A phenylalanine at the very end of the target chain offered an aromatic ring for a binder to enclose. The target was the ribosomal protein L17-like protein of Ostreococcus, and the binder was a helical miniprotein of 76 residues. All structures and binding effects described here were computed, and none were measured.

Target sequence: MRSSTLRILASQLVTKGKVTTTLAKAMEVRKLADRLISMSKQGSVDARRRIRAYLDTDEAHTKVSVELAGRYMDQQGGYTRVTRSKRRSGDGAQLAVVEFVPSERSKTF

Starting binder sequence: PSKEELKEIIKDTLKEKVKEKGLDEETAKYIFAYLVHKLKKNKLIETLEDLVKISDPEKKEVFKKILERVKKAINQ

Computed backbone of the complex, before any changes:
């Protein structure tokens, strides 16, 4: 997989909240994103270093380490979903959207 | 200071940053939840110091301000 492509897609997903790619890549990005959120909830120095190895921008790293960890702190797993979308013109590749599942965290600030 | 006093410092600082438009309210809500969780685990200072090192420039300033205020309250 071409780890640089996967890292770019994961960073886009984390930063933008969703990303569109081929179905095969979407499934891999979903798995990576779920792992990153699970590691961020642990919150150890080692977990943060491992997350940094995948996410090459400060923005993406901070979002996973703090915002998404806080968002999903009360649930275990199931942080992302993949939804099939259109086929791409030309080669007919099945596209899919990876996005974060809405959190039911109701704690107000 | 009590944990409730530290919680208020976190809350007030985040609300200031939202009012200044340096932070959106949804993001502030998730940061608050995260830091309160770490406060309850007695890991607030450690966590804030780590976040200052690793965060993007905009959030780095937020965490620095929280850390400064928390340390000031503890040292008084």
């Amino acid at each position: 997989m071409r780890s640089s492509t996967l890292r770019i897609l994961a960073s886009q997903l984390v930063t933008k909240g969703k990303v569109t790619t081929t179905l095969a890549k979407a499934m891999e990005v979903r798995k990576l994103a779920d792992r990153l959120i699970s590691m961020s909830k642990q919150g150890s120095v080692d977990a943060r270093r491992r997350i940094r190895a995948y996410l090459d921008t400060d923005e993406a790293h901070t979002k996973v380490s703090v915002e998404l960890a806080g968002r999903y702190m009360d649930q275990q797993g199931g942080y992302t979903r993949v939804t099939r979308s259109k086929r791409r013109s030309g080669d007919g590749a099945q596209l899919a959207v990876v996005e974060f599942v809405p959190s039911e965290r109701s704690k107000t600030f | 200071p009590s944990k409730e006093e530290l919680k208020e410092i976190i809350k007030d600082t985040l609300k200031e940053k939202v009012k200044e438009k340096g932070l959106d309210e949804e993001t502030a809500k998730y940061i608050f939840a995260y830091l309160v969780h770490k406060l309850k685990k007695n890991k607030l200072i450690e966590t804030l110091e780590d976040l200052v090192k690793i965060s993007d420039p905009e959030k780095k300033e937020v965490f620095k301000k929280i850390l400064e205020r928390v340390k000031k309250a503890i040292n008084q």

In the starting model, binder residues K11, L14 and K15 of helix 1 and A28, K29 and F32 of helix 2 surrounded that phenylalanine, target F109. Binder I31, Y34, L51 and F63 gathered on target V66, while binder D50 formed a salt bridge with target R48. Every substitution below was made in the binder, and each variant was built on and compared with the best design so far.

K29E can be thought of as a neutral substitution for predicted binding. The glutamate in helix 2 kept the lysine's contact with target F109 and also reached target K107. Opposite charges were now neighbors, but no benefit followed, and K29 stayed.

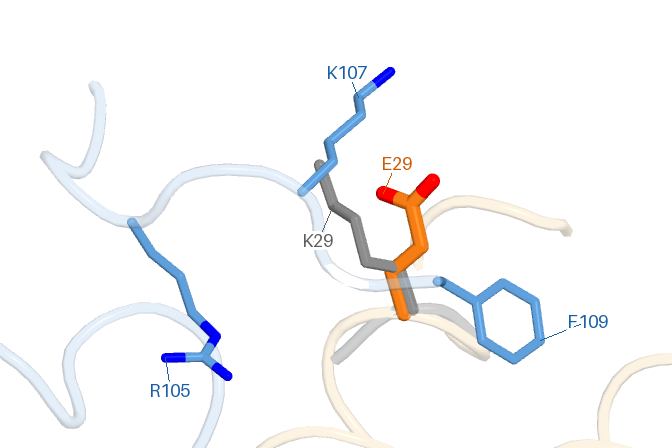
K29E beside target R105, K107 and F109, with the old side chain gray, the new one orange and target residues blue. Dashes in these pictures mark polar contacts in a single prediction; the text follows the consensus of the predictions, so the two can differ.

Engineered into the starting design, A33L preserved predicted binding. The helix 2 alanine had only grazed target G70 and R105, whereas leucine rested against R105. The larger nonpolar group was accommodated without advantage and was not kept.

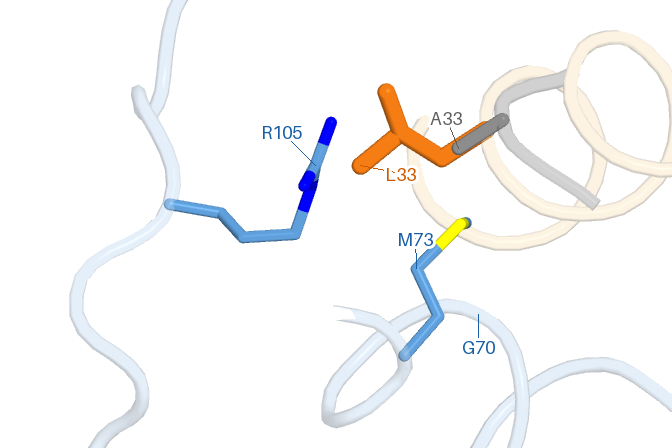
A33L with target G70, M73 and R105.

With K15N/D56T in place, the binder was expected to bind more loosely. K15 had lain against target F109. D56, in the loop after helix 3, had touched target D58 and E59 and made a backbone hydrogen bond to target T62. The variant could not be placed reliably on the target, so neither substitution could be blamed individually, and both were dropped.

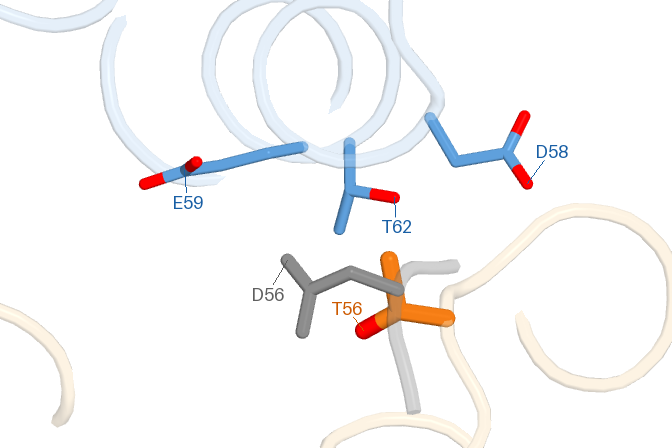
D56T with target D58, E59 and T62.

When T27A/Y30D was modeled, the complex was greatly stabilized. In helix 2, threonine had pressed against target E67, which alanine scarcely reached. Aspartate kept the tyrosine's contacts with target E67 and R71, forming a salt bridge with R71 but bringing its negative charge close to E67. Binder D56 also gained a hydrogen bond to target T62. This comparison could not apportion the credit, and the pair became the best design so far.

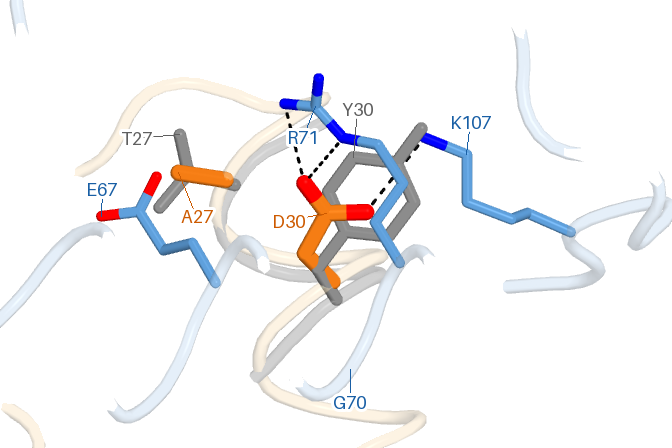
T27A/Y30D with target E67, G70, R71 and K107.

In this new binder, K29E did not alter predicted binding. Glutamate touched target K107 and F109 as lysine had, and added a hydrogen bond to the backbone of target T108. Binder E26 gained a salt bridge with target R71. The extra polar contacts brought no net gain, perhaps because they competed with water, and K29 remained.

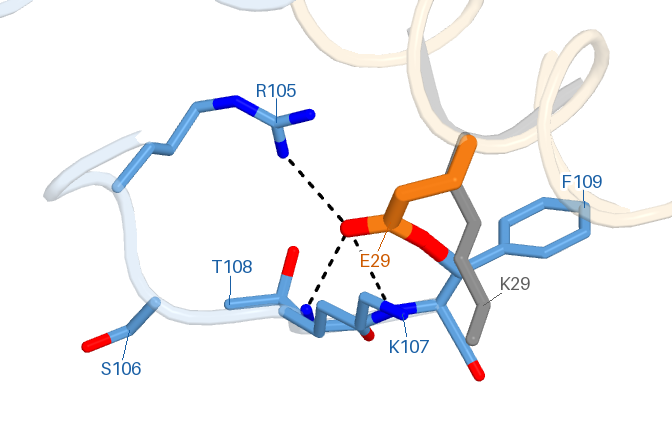
K29E beside the target segment from R105 to F109.

For D30Y, the affinity prediction was an improvement over the best design so far. The restored tyrosine gave up the salt bridge with target R71, but lay against target E67, R71 and K107 without placing two acids together. A broad, uncharged ring probably suited this mixed-charge surface better. The variant was carried forward, and because it differed from the start only by T27A, it isolated that substitution as the source of the earlier gain.

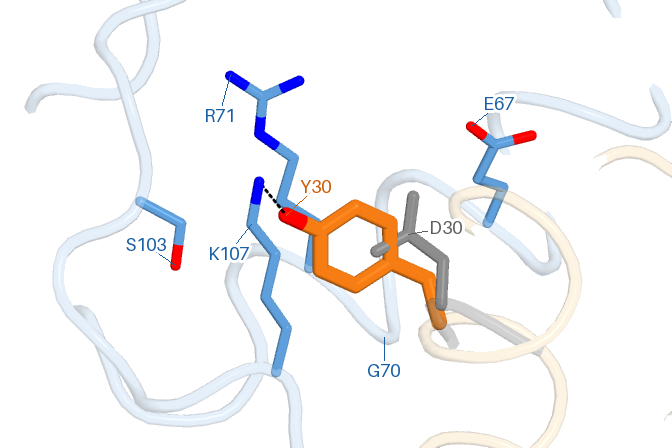
D30Y with target E67, G70, R71 and K107.

A28W amounted to a large downgrade in predicted binding. The helix 2 alanine had sat against target F109, yet tryptophan hardly met it, and binder K11, L14 and K15 all lost their contacts with the ring. The bulky indole probably crowded the space that F109 had occupied. Alanine was retained.

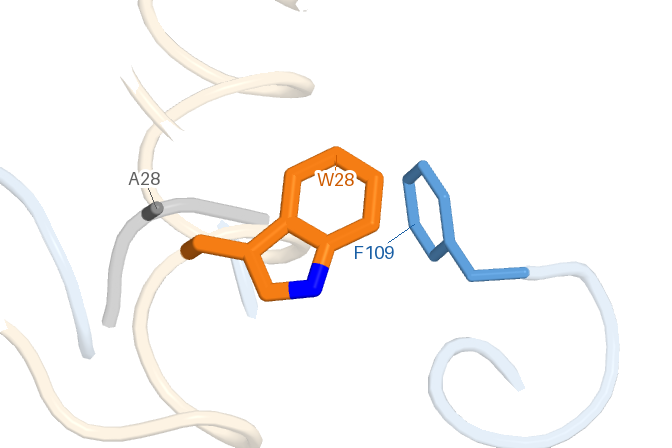
A28W with target F109.

Introduced into the same design, L51Y loosened modeled binding sharply. Leucine in helix 3 had contacted target V66, and tyrosine reached both V66 and S65. Although polar contacts appeared elsewhere, binder Y34 lost its hydrogen bond to target R48, and binder I54 lost contact with that arginine. The larger, hydroxyl-bearing ring seemed to disturb its neighbors and was discarded.

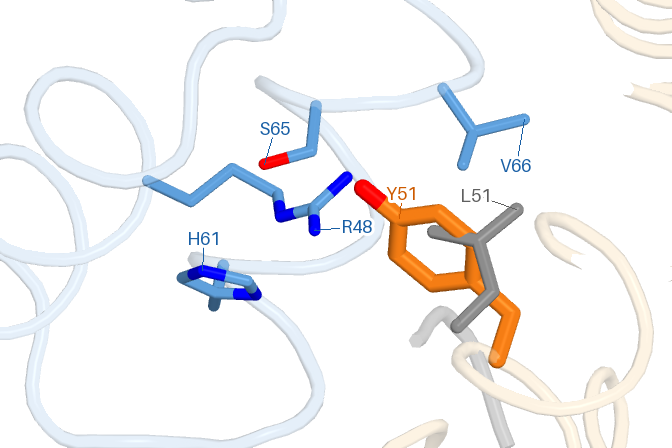
L51Y with target R48, H61, S65 and V66.

Once S55A was made, the binder was predicted to hold the target more tightly. Serine and alanine both rested on target T62 from the loop after helix 3, so the contacts did not explain the gain. Removing a hydroxyl may have lowered the cost of excluding water there. This variant became the best design so far.

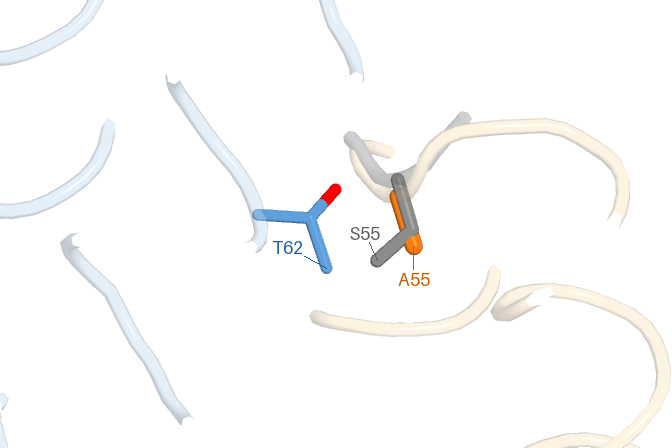
S55A with target T62.

When K29E was modeled on this background, the complex was destabilized. Lysine had touched target K107 and F109, but glutamate kept only F109. In both neutral cases glutamate had reached K107, so losing that contact may have mattered. The substitution was again left out.

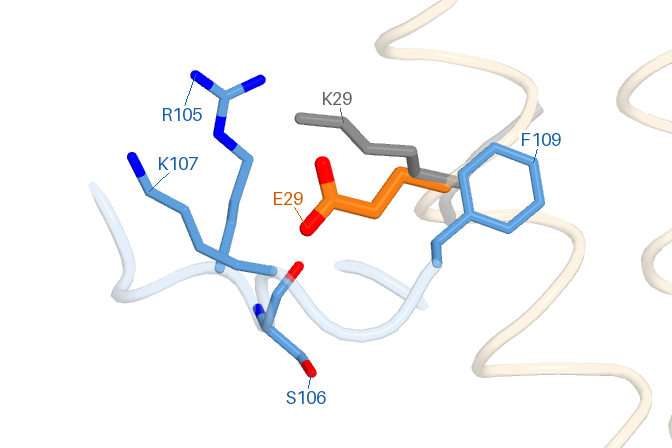
K29E with target R105, S106, K107 and F109.

In the same binder, H37R greatly reduced predicted binding. The helix 2 histidine had lain against target M73, and with arginine no dependable arrangement of the complex emerged. A compact ring may suit methionine better than a long, charged chain, though no new contacts were available to confirm this. H37 stayed.

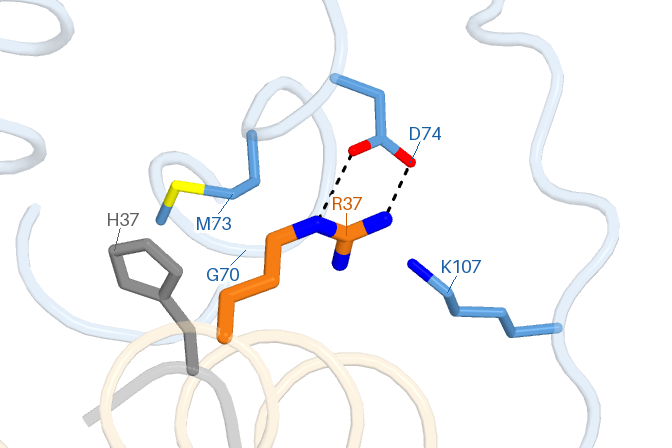
H37R with target G70, M73, D74 and K107.

The affinity forecast for A27E/L51I/D56T was a steep decline from the best design so far. Glutamate at binder position 27 met the like charge of target E67, which alanine had only brushed. Isoleucine still touched target V66. Threonine preserved most of the aspartate's contacts but lost one of two hydrogen bonds to target T62, and binder Y34 lost its bond to target R48. Repulsion was a plausible contributor, but the three effects could not be separated, and none of the substitutions was kept.

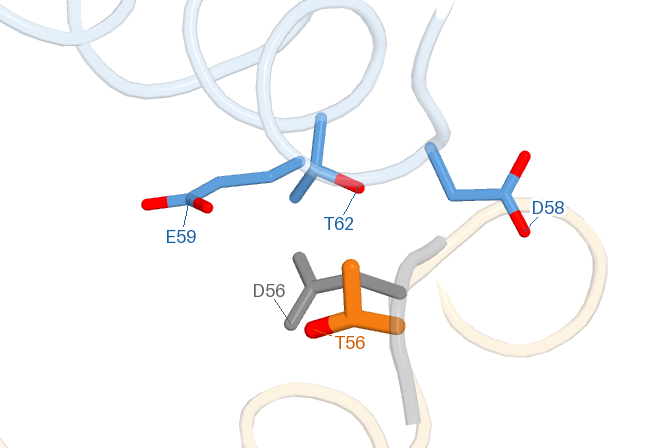
D56T with target D58, E59 and T62.

Y34F/K38M/K43M counted as an upgrade to predicted binding. In helix 2, phenylalanine gave up the tyrosine's hydrogen bond to target R48, kept target V66 and A69, and added target G43. M38 traded a hydrogen bond to the backbone of that glycine for packing against it, and removed a positive charge near R48. At binder position 43 in helix 3, lysine had made no lasting contact, and methionine only skimmed target G43 and S44. Binder K41 also gained a hydrogen bond to the backbone of target Q42. A less polar, less positive face probably suited this region, and all three were carried forward together.

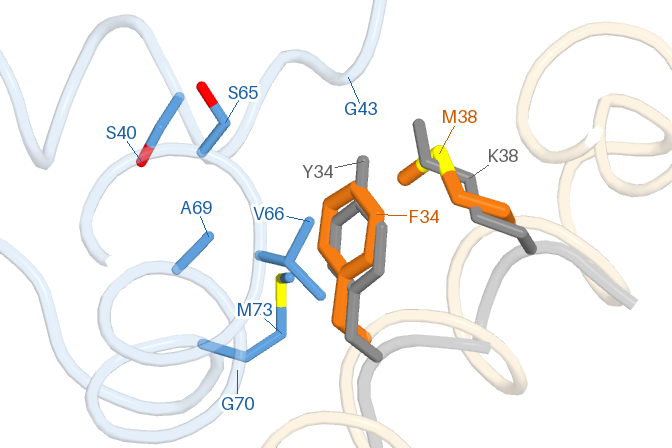
Y34F/K38M with target S40, G43, V66 and A69.

Built into this design, F34L/I54V weakened predicted binding severely. Leucine made only glancing contacts, including with target V66 and A69, where phenylalanine had been well seated. In helix 3, valine touched target H61 rather than R48, and binder D50 lost its contact with target V45 and its salt bridge with target R49. The two smaller side chains probably underfilled the interface, and the pair was rejected.

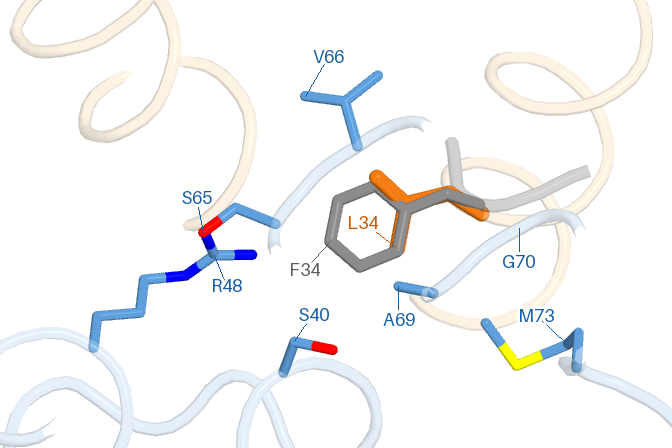
F34L with target S65, V66, A69, G70 and M73.

With A28V installed, the binder was expected to bind as before. Valine contacted target F109 just as alanine had. Set beside the tryptophan result, this suggested room for a modest increase in size but not for a large ring. A28 was retained.

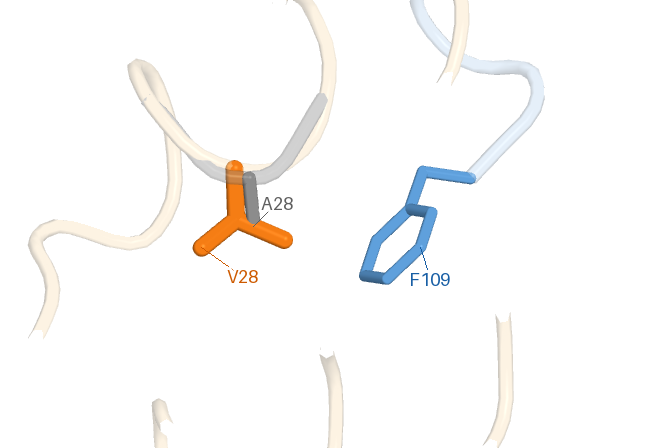
A28V with target F109.

When F32V was modeled, the stability of the complex was essentially unaffected. Valine in helix 2 still met target F109, although binder L14 lost that contact, while binder A27 and I31 gained contacts with target E67. An aromatic partner for F109 appeared unnecessary here, but with no gain, F32 stayed.

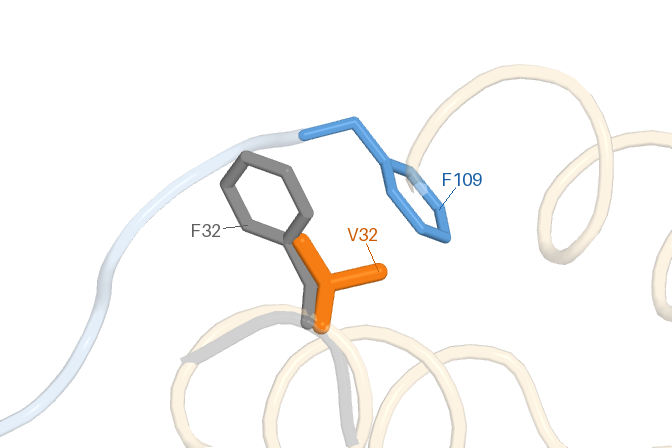
F32V with target F109.

In this binder, A33S greatly reduced predicted binding. Alanine now sat against target G70 and R105, whereas the serine variant adopted a different orientation in which residue 33 merely brushed target M73. Since leucine had been tolerated earlier, polarity was a likelier problem than size. The substitution was dropped.

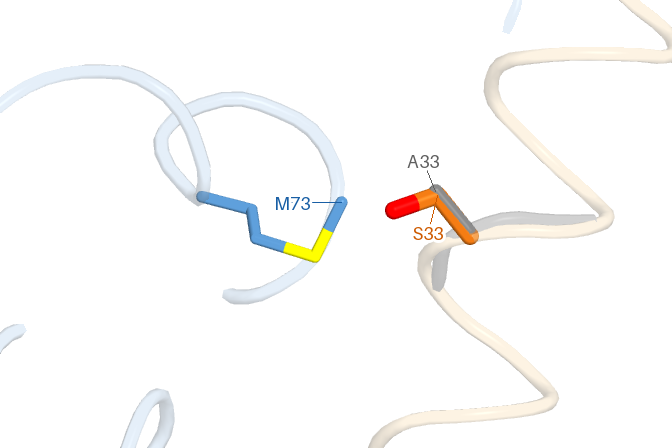
A33S near target M73, with the old binder laid onto the new pose.

For K29R/M43F/D50N, predicted affinity fell far below that of the best design so far. Binder K29 had touched target F109, M43 had lightly met target G43 and S44, and D50 had formed salt bridges with target R48 and R49. Asparagine lacks the charge for those bridges, making it a reasonable suspect. However, no reliable complex was obtained and the substitutions were not isolated, so all three were set aside.

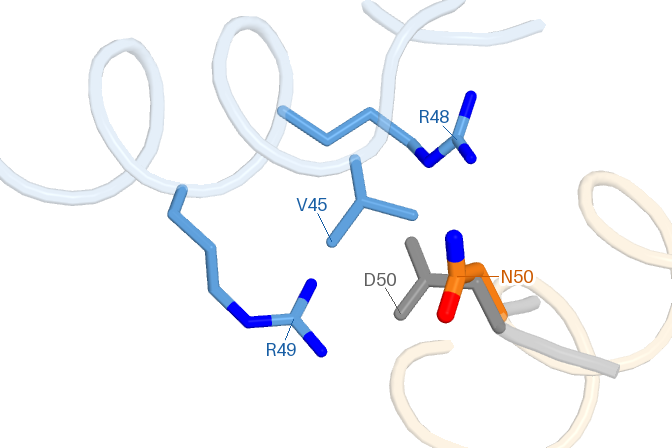
D50N with target V45, R48 and R49, the variant laid onto the earlier design's pose.

The best design overall was T27A/Y34F/K38M/K43M/S55A. It was predicted to bind far better than the start, and its interface was modeled with confidence.

Final binder sequence: PSKEELKEIIKDTLKEKVKEKGLDEEAAKYIFAFLVHMLKKNMLIETLEDLVKIADPEKKEVFKKILERVKKAINQ

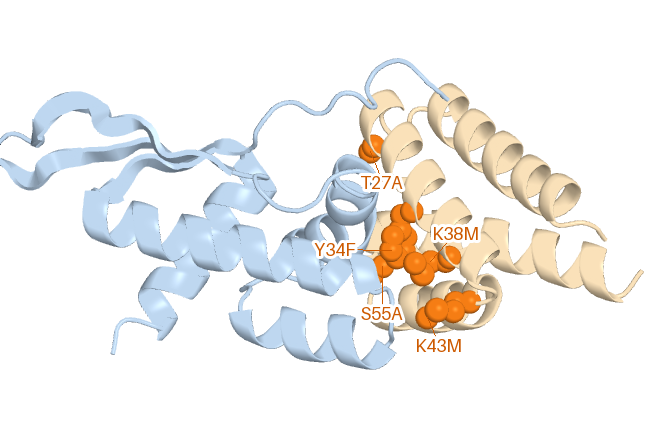
The final complex, with the target pale blue, the binder pale orange and side chains that differ from the start as orange spheres.

For this target, the predictions favored two well-fitted, largely nonpolar patches. Target F109 was enclosed by binder K11, L14, K15, A28, K29 and F32, with a small residue preferred at 28 and valine tolerated at 32. Target V66 was covered by binder I31, F34, L51 and F63, with an aromatic ring at 34 and leucine at 51 in the best models. Elsewhere, they favored alanine at binder positions 27 and 55, tyrosine at 30 against target E67 and R71, a nonpolar residue at 33, and histidine at 37 against target M73. Methionines at 38 and 43 were favored as a set with F34. Binder D50, facing target R48 and R49, and D56, bonded to target T62, seemed worth keeping, although neither was changed alone.

The predictions argued against bulky rings at binder positions 28 and 51, serine at 33, arginine at 37, and shrinking 34 and 54 together. Glutamate at 29 never helped, and acidic side chains beside target E67 appeared best avoided.